Changes to a nanobody against the cell filamentation protein Fic

The target was the cell filamentation protein Fic from an unclassified Fibrobacter, possibly a single domain of it.

Target sequence: MNTTDKKGEIVIYVSDDGSSHLEVKLENETLWLTQKAMAELFEVGVPAISKHLKNIFEEGELEEYNLDAIISVGYRINSSRATQFRKWASQILKEYIVKGFALDDKHRRYS

Starting nanobody (numbered sequentially along the chain): QVQLVESGGGLVQAGGSLRLSCAVSGRTSNIKAYGWFRQAPGKEREFVATINWSGTVTLYADSVKGRFTISRDTAKNMVFLQMNSLKIEDTALYYCAVLAGNPGFLSDSEGWYDYWGQGTQVTVSS

Co-folded model of the target and the binder:
Amino acid sequence: MNTTDKKGEIVIYVSDDGSSHLEVKLENETLWLTQKAMAELFEVGVPAISKHLKNIFEEGELEEYNLDAIISVGYRINSSRATQFRKWASQILKEYIVKGFALDDKHRRYS
Amino acid sequence: QVQLVESGGGLVQAGGSLRLSCAVSGRTSNIKAYGWFRQAPGKEREFVATINWSGTVTLYADSVKGRFTISRDTAKNMVFLQMNSLKIEDTALYYCAVLAGNPGFLSDSEGWYDYWGQGTQVTVSS
């Protein structure tokens, strides 16, 4: 049996007004978005996301960016949405830790 | 304190259709997502479909995509599952579930859903 090494939990973020949704990966006690997902979140084109990432990180492109990178980019583009997403992220990461530990007793240590 | 009552299950021939309903009552103001799950005898419960509170975003299991449609009546606090082109392997006890409180999101993982109904049986015969 291929026991899953769980690589993360995928959830769908839905904005407070229901107008936006995007896939978010919960993994390593943080969350991850693609550039495409960040573009959807901040309501801009992917080129704008890529430009800000280059300015912040001196980078080659990555497939996914963690919460810190997402928020750094977001505050430069759309601070209202960045604030909304950061608040959501804090709440879901807390719930993920609690519920994830409760769903798999053999990975639980002193919970 | 949310209560869920499923209905609409029954016996149907393969290729047929059924529509399941879920009446949701109690403290419904914090519900962020509604889902359908199913459990066949001897198997783990599996995800079928989910829909957000406003009815604008849906997610389906690959095994039912194109055949099943989740929808809701926001005014009546009802959730529906229209099941078309039913197969014998769709035979299962179907549960309605809700994700309540903050934050709001959709997920195919049953562990996120806070309240569950008793289930309604769907049996597909050849």

Nothing was measured at the bench, and all structures and effects on binding are computed predictions.

1. W112F changed a CDR3 tryptophan that hydrogen-bonded to the target's Glu9 and lay against Glu9, Val11, Leu26, Ile92, Glu95, Tyr96 and Lys99. Its backbone also hydrogen-bonded to Lys99. The variant was predicted to bind much more weakly than the starting design, which remained the incumbent. No reliable pose emerged. Phenylalanine is smaller and lacks the indole NH, so it probably could neither fill the site nor satisfy Glu9.

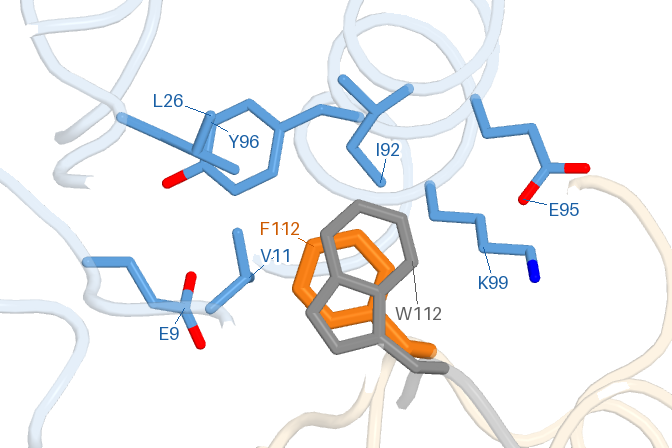
W112F beside the target's Glu9, Val11, Tyr96 and Lys99, with the old side chain gray, the new one orange and target residues blue. Here and below, any dashes link polar atoms that lie close in one sampled model; the text follows the consensus of the predictions, so the two can differ.

2. S109G removed a CDR3 hydroxyl that hydrogen-bonded to the target's Glu9. Predicted binding was weaker, and the change was dropped. Glycine only grazed Glu9, suggesting that this acidic side chain benefits from a donor here.

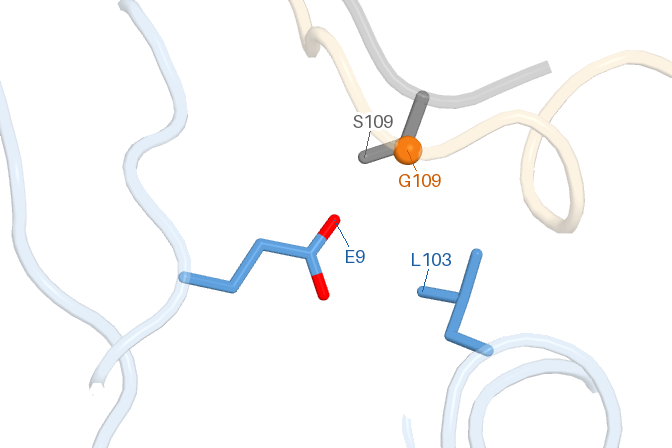
S109G with the target's Glu9 and Leu103.

3. N102L replaced a CDR3 asparagine that had no consistent contact with the target. The variant was predicted to bind about as tightly as the incumbent and was not kept. Leucine settled against the helical target residues Ile92 and Glu95, and the binder's Phe105 reached the target's Trp88, but Trp112 lost its contact with the target's Val11. The gains and the loss may have cancelled.

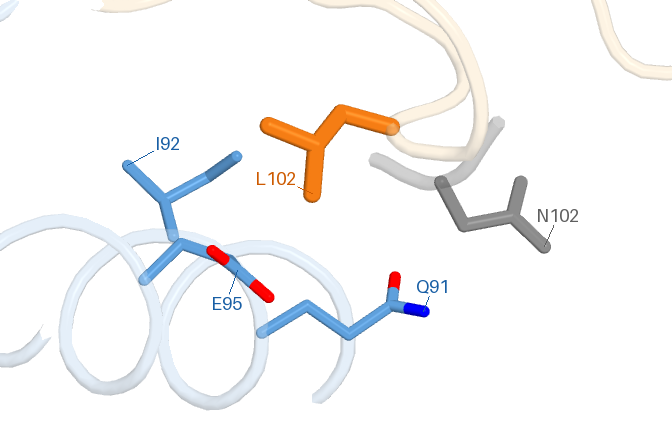
N102L with the target's Gln91, Ile92 and Glu95.

4. S107P changed another CDR3 serine that hydrogen-bonded to the target's Glu9. Much weaker binding was predicted, so the incumbent stood. The variant could not be placed with confidence. Proline removes the backbone NH and restricts the chain, which may have distorted the loop right after the binder's Leu106 pairs with a target strand.

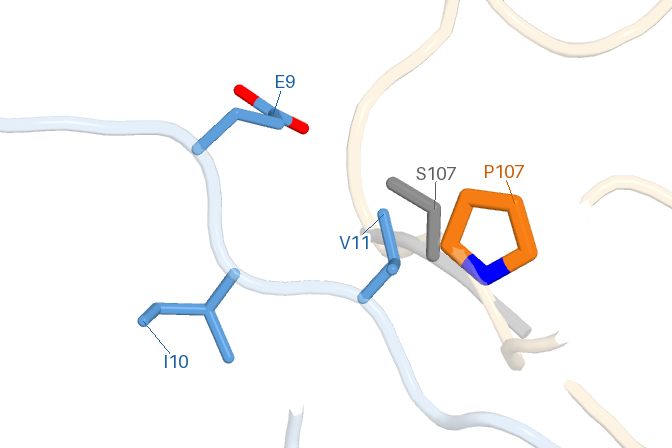
S107P laid onto the earlier design's pose, with the target's Glu9, Ile10 and Val11.

5. S107G removed the same serine's hydroxyl, the partner of the target's Glu9. Predicted binding was essentially unchanged, and serine stayed. Glycine just brushed the target's Val11, and the binder's Trp112 lost its own hydrogen bond to Glu9. The hydroxyl therefore seemed dispensable, which points to backbone geometry as proline's problem.

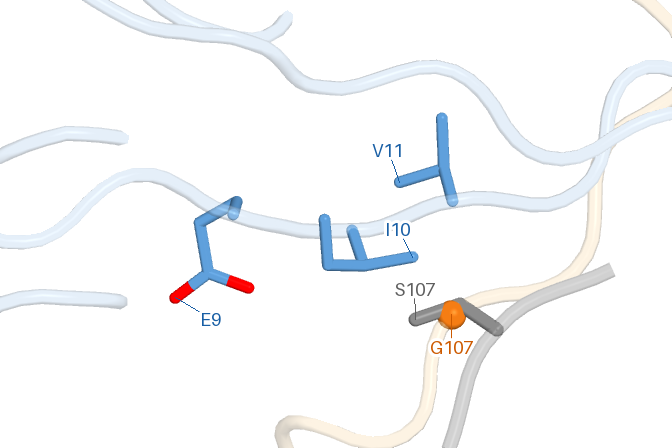
S107G with the target's Glu9, Ile10 and Val11.

6. G104W added a large side chain to a CDR3 glycine whose backbone hydrogen-bonded to the target's Trp88. This variant was predicted to bind far more weakly and was discarded. Its placement was uncertain. There may have been no room for an indole, or the loop may have needed a turn that only glycine makes easily.

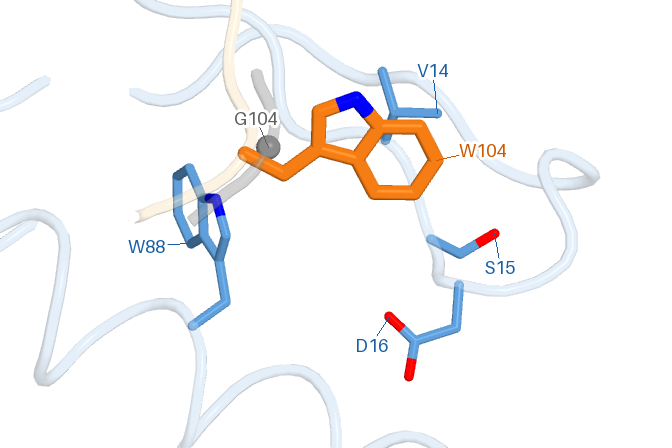
G104W with the target's Val14, Asp16 and Trp88.

7. F105R changed the CDR3 phenylalanine that rested on the target's Val11 and Ile92, bridging a strand and a helix. The prediction was for much weaker binding, leaving the incumbent in place. No trustworthy pose was found. Burying a charge against these nonpolar residues would likely be costly, on top of losing the ring.

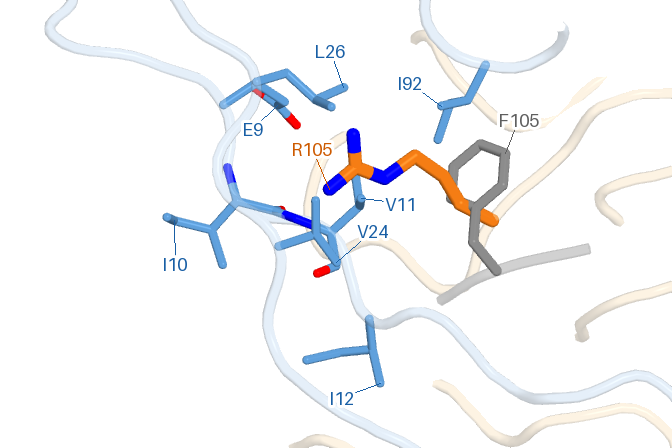
F105R laid onto the earlier design's pose, with the target's Val11, Leu26 and Ile92.

8. L106Y replaced a CDR3 leucine that touched the target's Ile12 through both side-chain packing and a backbone-to-backbone hydrogen bond. The variant was predicted to bind much more weakly, and leucine was retained. It had no convincing pose. The longer, rigid tyrosine may not have fitted while the two backbones stayed paired.

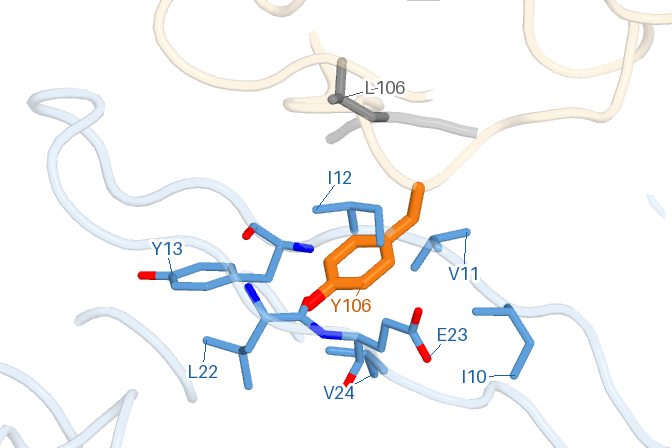
L106Y laid onto the earlier design's pose, with the target's Ile10, Ile12 and Val24.

9. G111T changed a CDR3 glycine that only skimmed the target's Lys99. Predicted binding hardly moved, and the incumbent stayed. Threonine made marginal contact with the target's Lys99 and Leu103, so a small side chain apparently fitted without adding much.

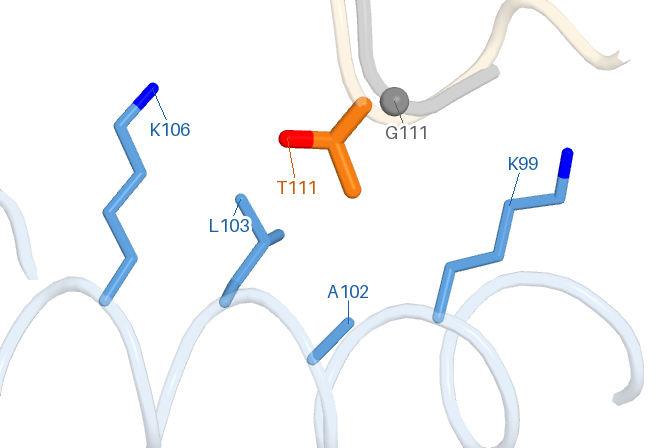
G111T with the target's Lys99 and Leu103.

10. S109N returned to the serine at binder position 109, with its hydrogen bond to the target's Glu9. The variant was predicted to bind more tightly and became the incumbent. Asparagine kept the hydrogen bond and also packed against Glu9, while the binder's Trp112 gained contact with the target's Leu103. Together with the glycine result, this suggested that the position suits a donor large enough to add some packing.

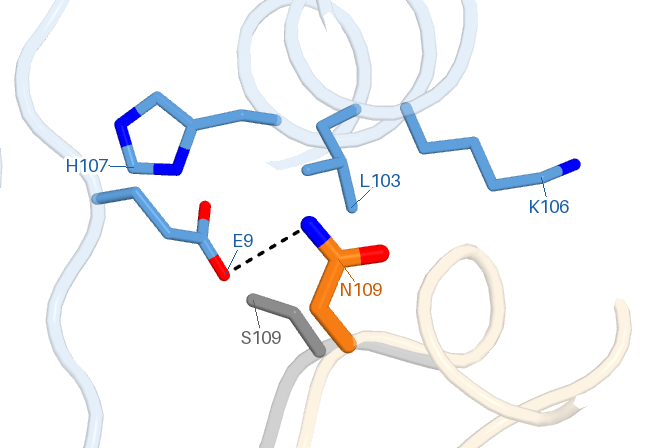
S109N with the target's Glu9, Leu103 and Lys106.

11. W112F was next made alongside Asn109. Here the tryptophan hydrogen-bonded to the target's Glu9 and Lys99, and lay against both as well as Val11, Leu26, Glu95, Tyr96 and Leu103. Binding was again predicted to be far weaker, and tryptophan stayed. Phenylalanine still touched Glu9, Tyr96 and Lys99 and kept the backbone bond to Lys99, but lost the Glu9 hydrogen bond and the remaining packing. The binder's Asp108 also sat near the like-charged Glu9. Since S107G had lost the same hydrogen bond without harm, the missing packing was probably the larger cost.

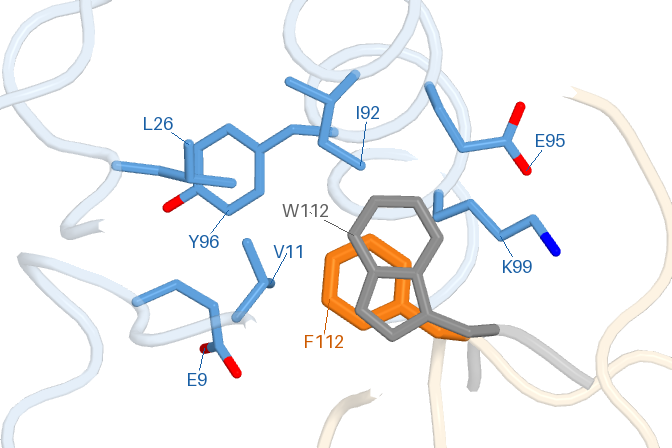
W112F with the target's Glu9, Val11, Leu26, Tyr96 and Lys99.

12. P103Y changed a CDR3 proline nestled against Trp88, Gln91 and Ile92 on a target helix. The variant was predicted to bind more weakly and was set aside. Tyrosine kept Trp88 and Gln91 but lost Ile92. The compact proline ring likely matched this surface better and may also have steadied the loop.

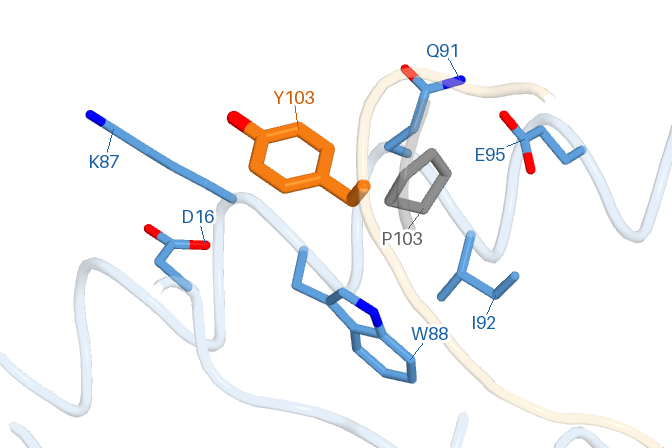
P103Y with the target's Trp88, Gln91 and Ile92.

13. S107D changed a serine that, in this incumbent, only lightly touched the target's Glu9, Ile10 and Val11. Predicted binding became much weaker, so the change was not kept. The pose was unreliable, but repulsion between the new carboxylate and Glu9 is a plausible cause. The position seemed to tolerate losing its side chain, but not gaining a negative charge or a backbone constraint.

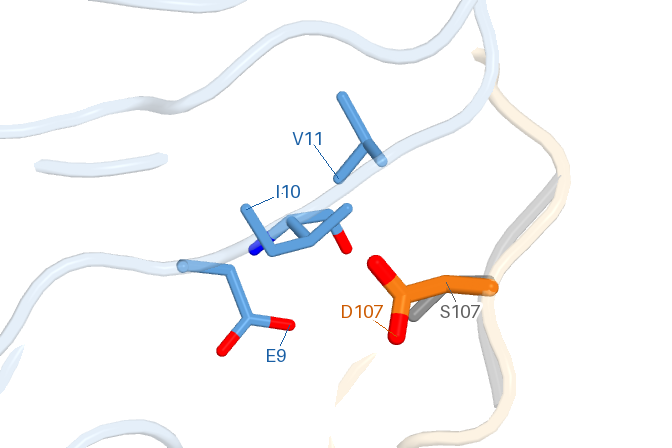
S107D laid onto the earlier design's pose, with the target's Glu9, Ile10 and Val11.

14. N52M changed a CDR2 asparagine that just reached Val14 on a target strand. The variant was predicted to bind about as well as the incumbent and was not adopted. Methionine made fuller contact with Val14, but the cost of ordering its flexible side chain may have offset the gain.

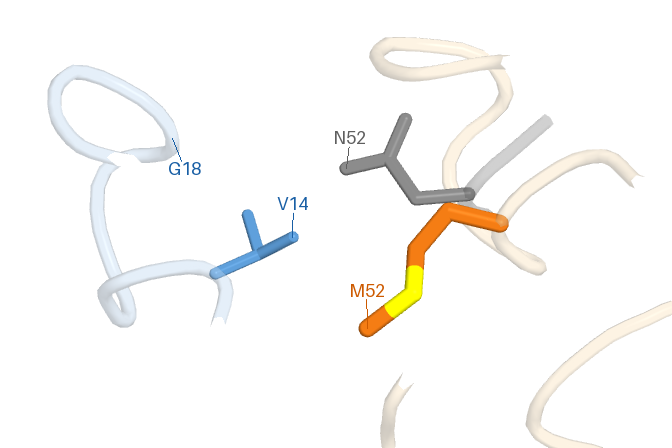
N52M with the target's Val14 and Gly18.

15. G111W replaced the glycine that now grazed the target's Lys99 and Leu103. Weaker binding was predicted, and glycine remained. The new indole lay against the target's Tyr96, Lys99, Gly100 and Leu103, while the binder's Trp112 lost Val11 and Leu103. Unlike the small threonine, it appeared to win its contacts at the expense of a more important neighbor.

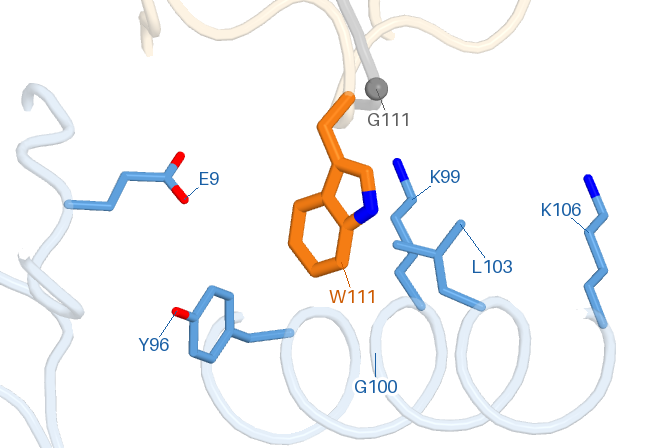
G111W with the target's Tyr96, Lys99, Gly100 and Leu103.

16. N52H revisited the CDR2 asparagine at the edge of the target's Val14. This variant was predicted to bind more tightly and took over as the incumbent. Histidine packed against Val14, but so had methionine, so the contacts alone did not explain the gain. A rigid, partly polar ring may suit this spot better than a flexible nonpolar chain.

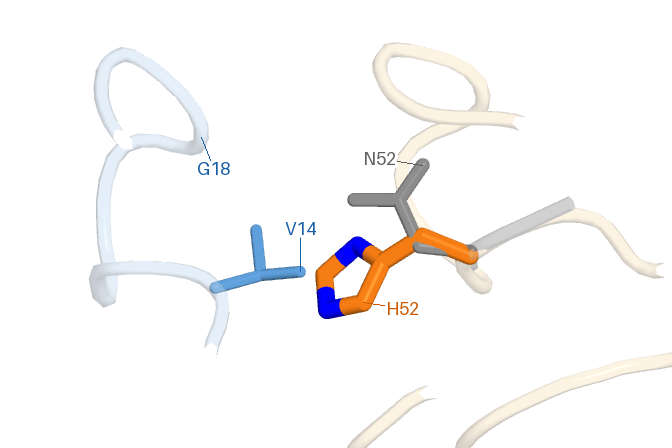
N52H with the target's Val14 and Gly18.

17. L106V shortened the leucine that packed against the target's Ile12 and paired with its backbone. The variant was predicted to bind more weakly, and the incumbent held. Valine kept both interactions, and the binder's Thr56, Glu110 and Trp112 gained contacts with the target's Gly18, Lys106 and Ile92, respectively. Those contacts did not account for the loss. With tyrosine also disfavored, leucine's particular length and shape probably mattered.

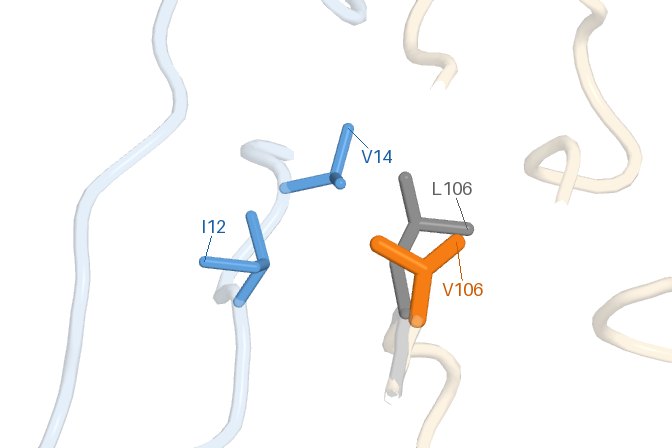
L106V with the target's Ile12 and Val14.

The best design carried S109N and N52H. It was predicted to bind much more tightly than the starting nanobody, with moderate confidence in the modelled interface.

Final sequence: QVQLVESGGGLVQAGGSLRLSCAVSGRTSNIKAYGWFRQAPGKEREFVATIHWSGTVTLYADSVKGRFTISRDTAKNMVFLQMNSLKIEDTALYYCAVLAGNPGFLSDNEGWYDYWGQGTQVTVSS

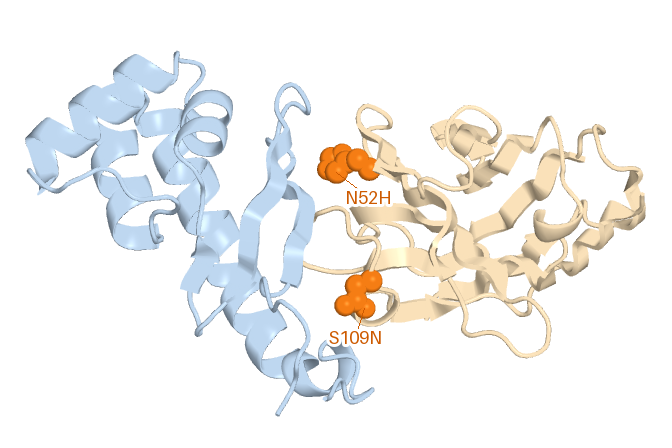
The final complex, with the target pale blue, the binder pale orange and the side chains that differ from the start as orange spheres.

Against this target, the predictions favor a CDR3 that spans the strand around Glu9 to Ile12 and the helical surface from Trp88 to Leu103. The binder's Trp112 appears to be the main anchor and needs its full indole. Phe105 supplies a nonpolar ring for the target's Val11 and Ile92, and Leu106 a medium-sized aliphatic side chain and backbone pairing for Ile12. The compact Pro103 and Gly104 fit against the target's Trp88. Asp114 forms a salt bridge with the target's Lys99, and Val57 covers Val14 and His21, though neither binder residue was varied.

Around that core, the predictions favor a neutral amide donor at binder position 109, which in the final model hydrogen-bonded to the target's Glu9 and the backbone of Leu103. They also favor histidine at position 52, against Val14, and small residues at 107 and 111. They disfavor proline or a negative charge at 107, arginine at 105, bulky aromatics at 103, 104, 106 and 111, and smaller side chains at 106, 109 and 112. Extra contacts alone were a poor guide, especially when they came at the cost of Trp112's packing.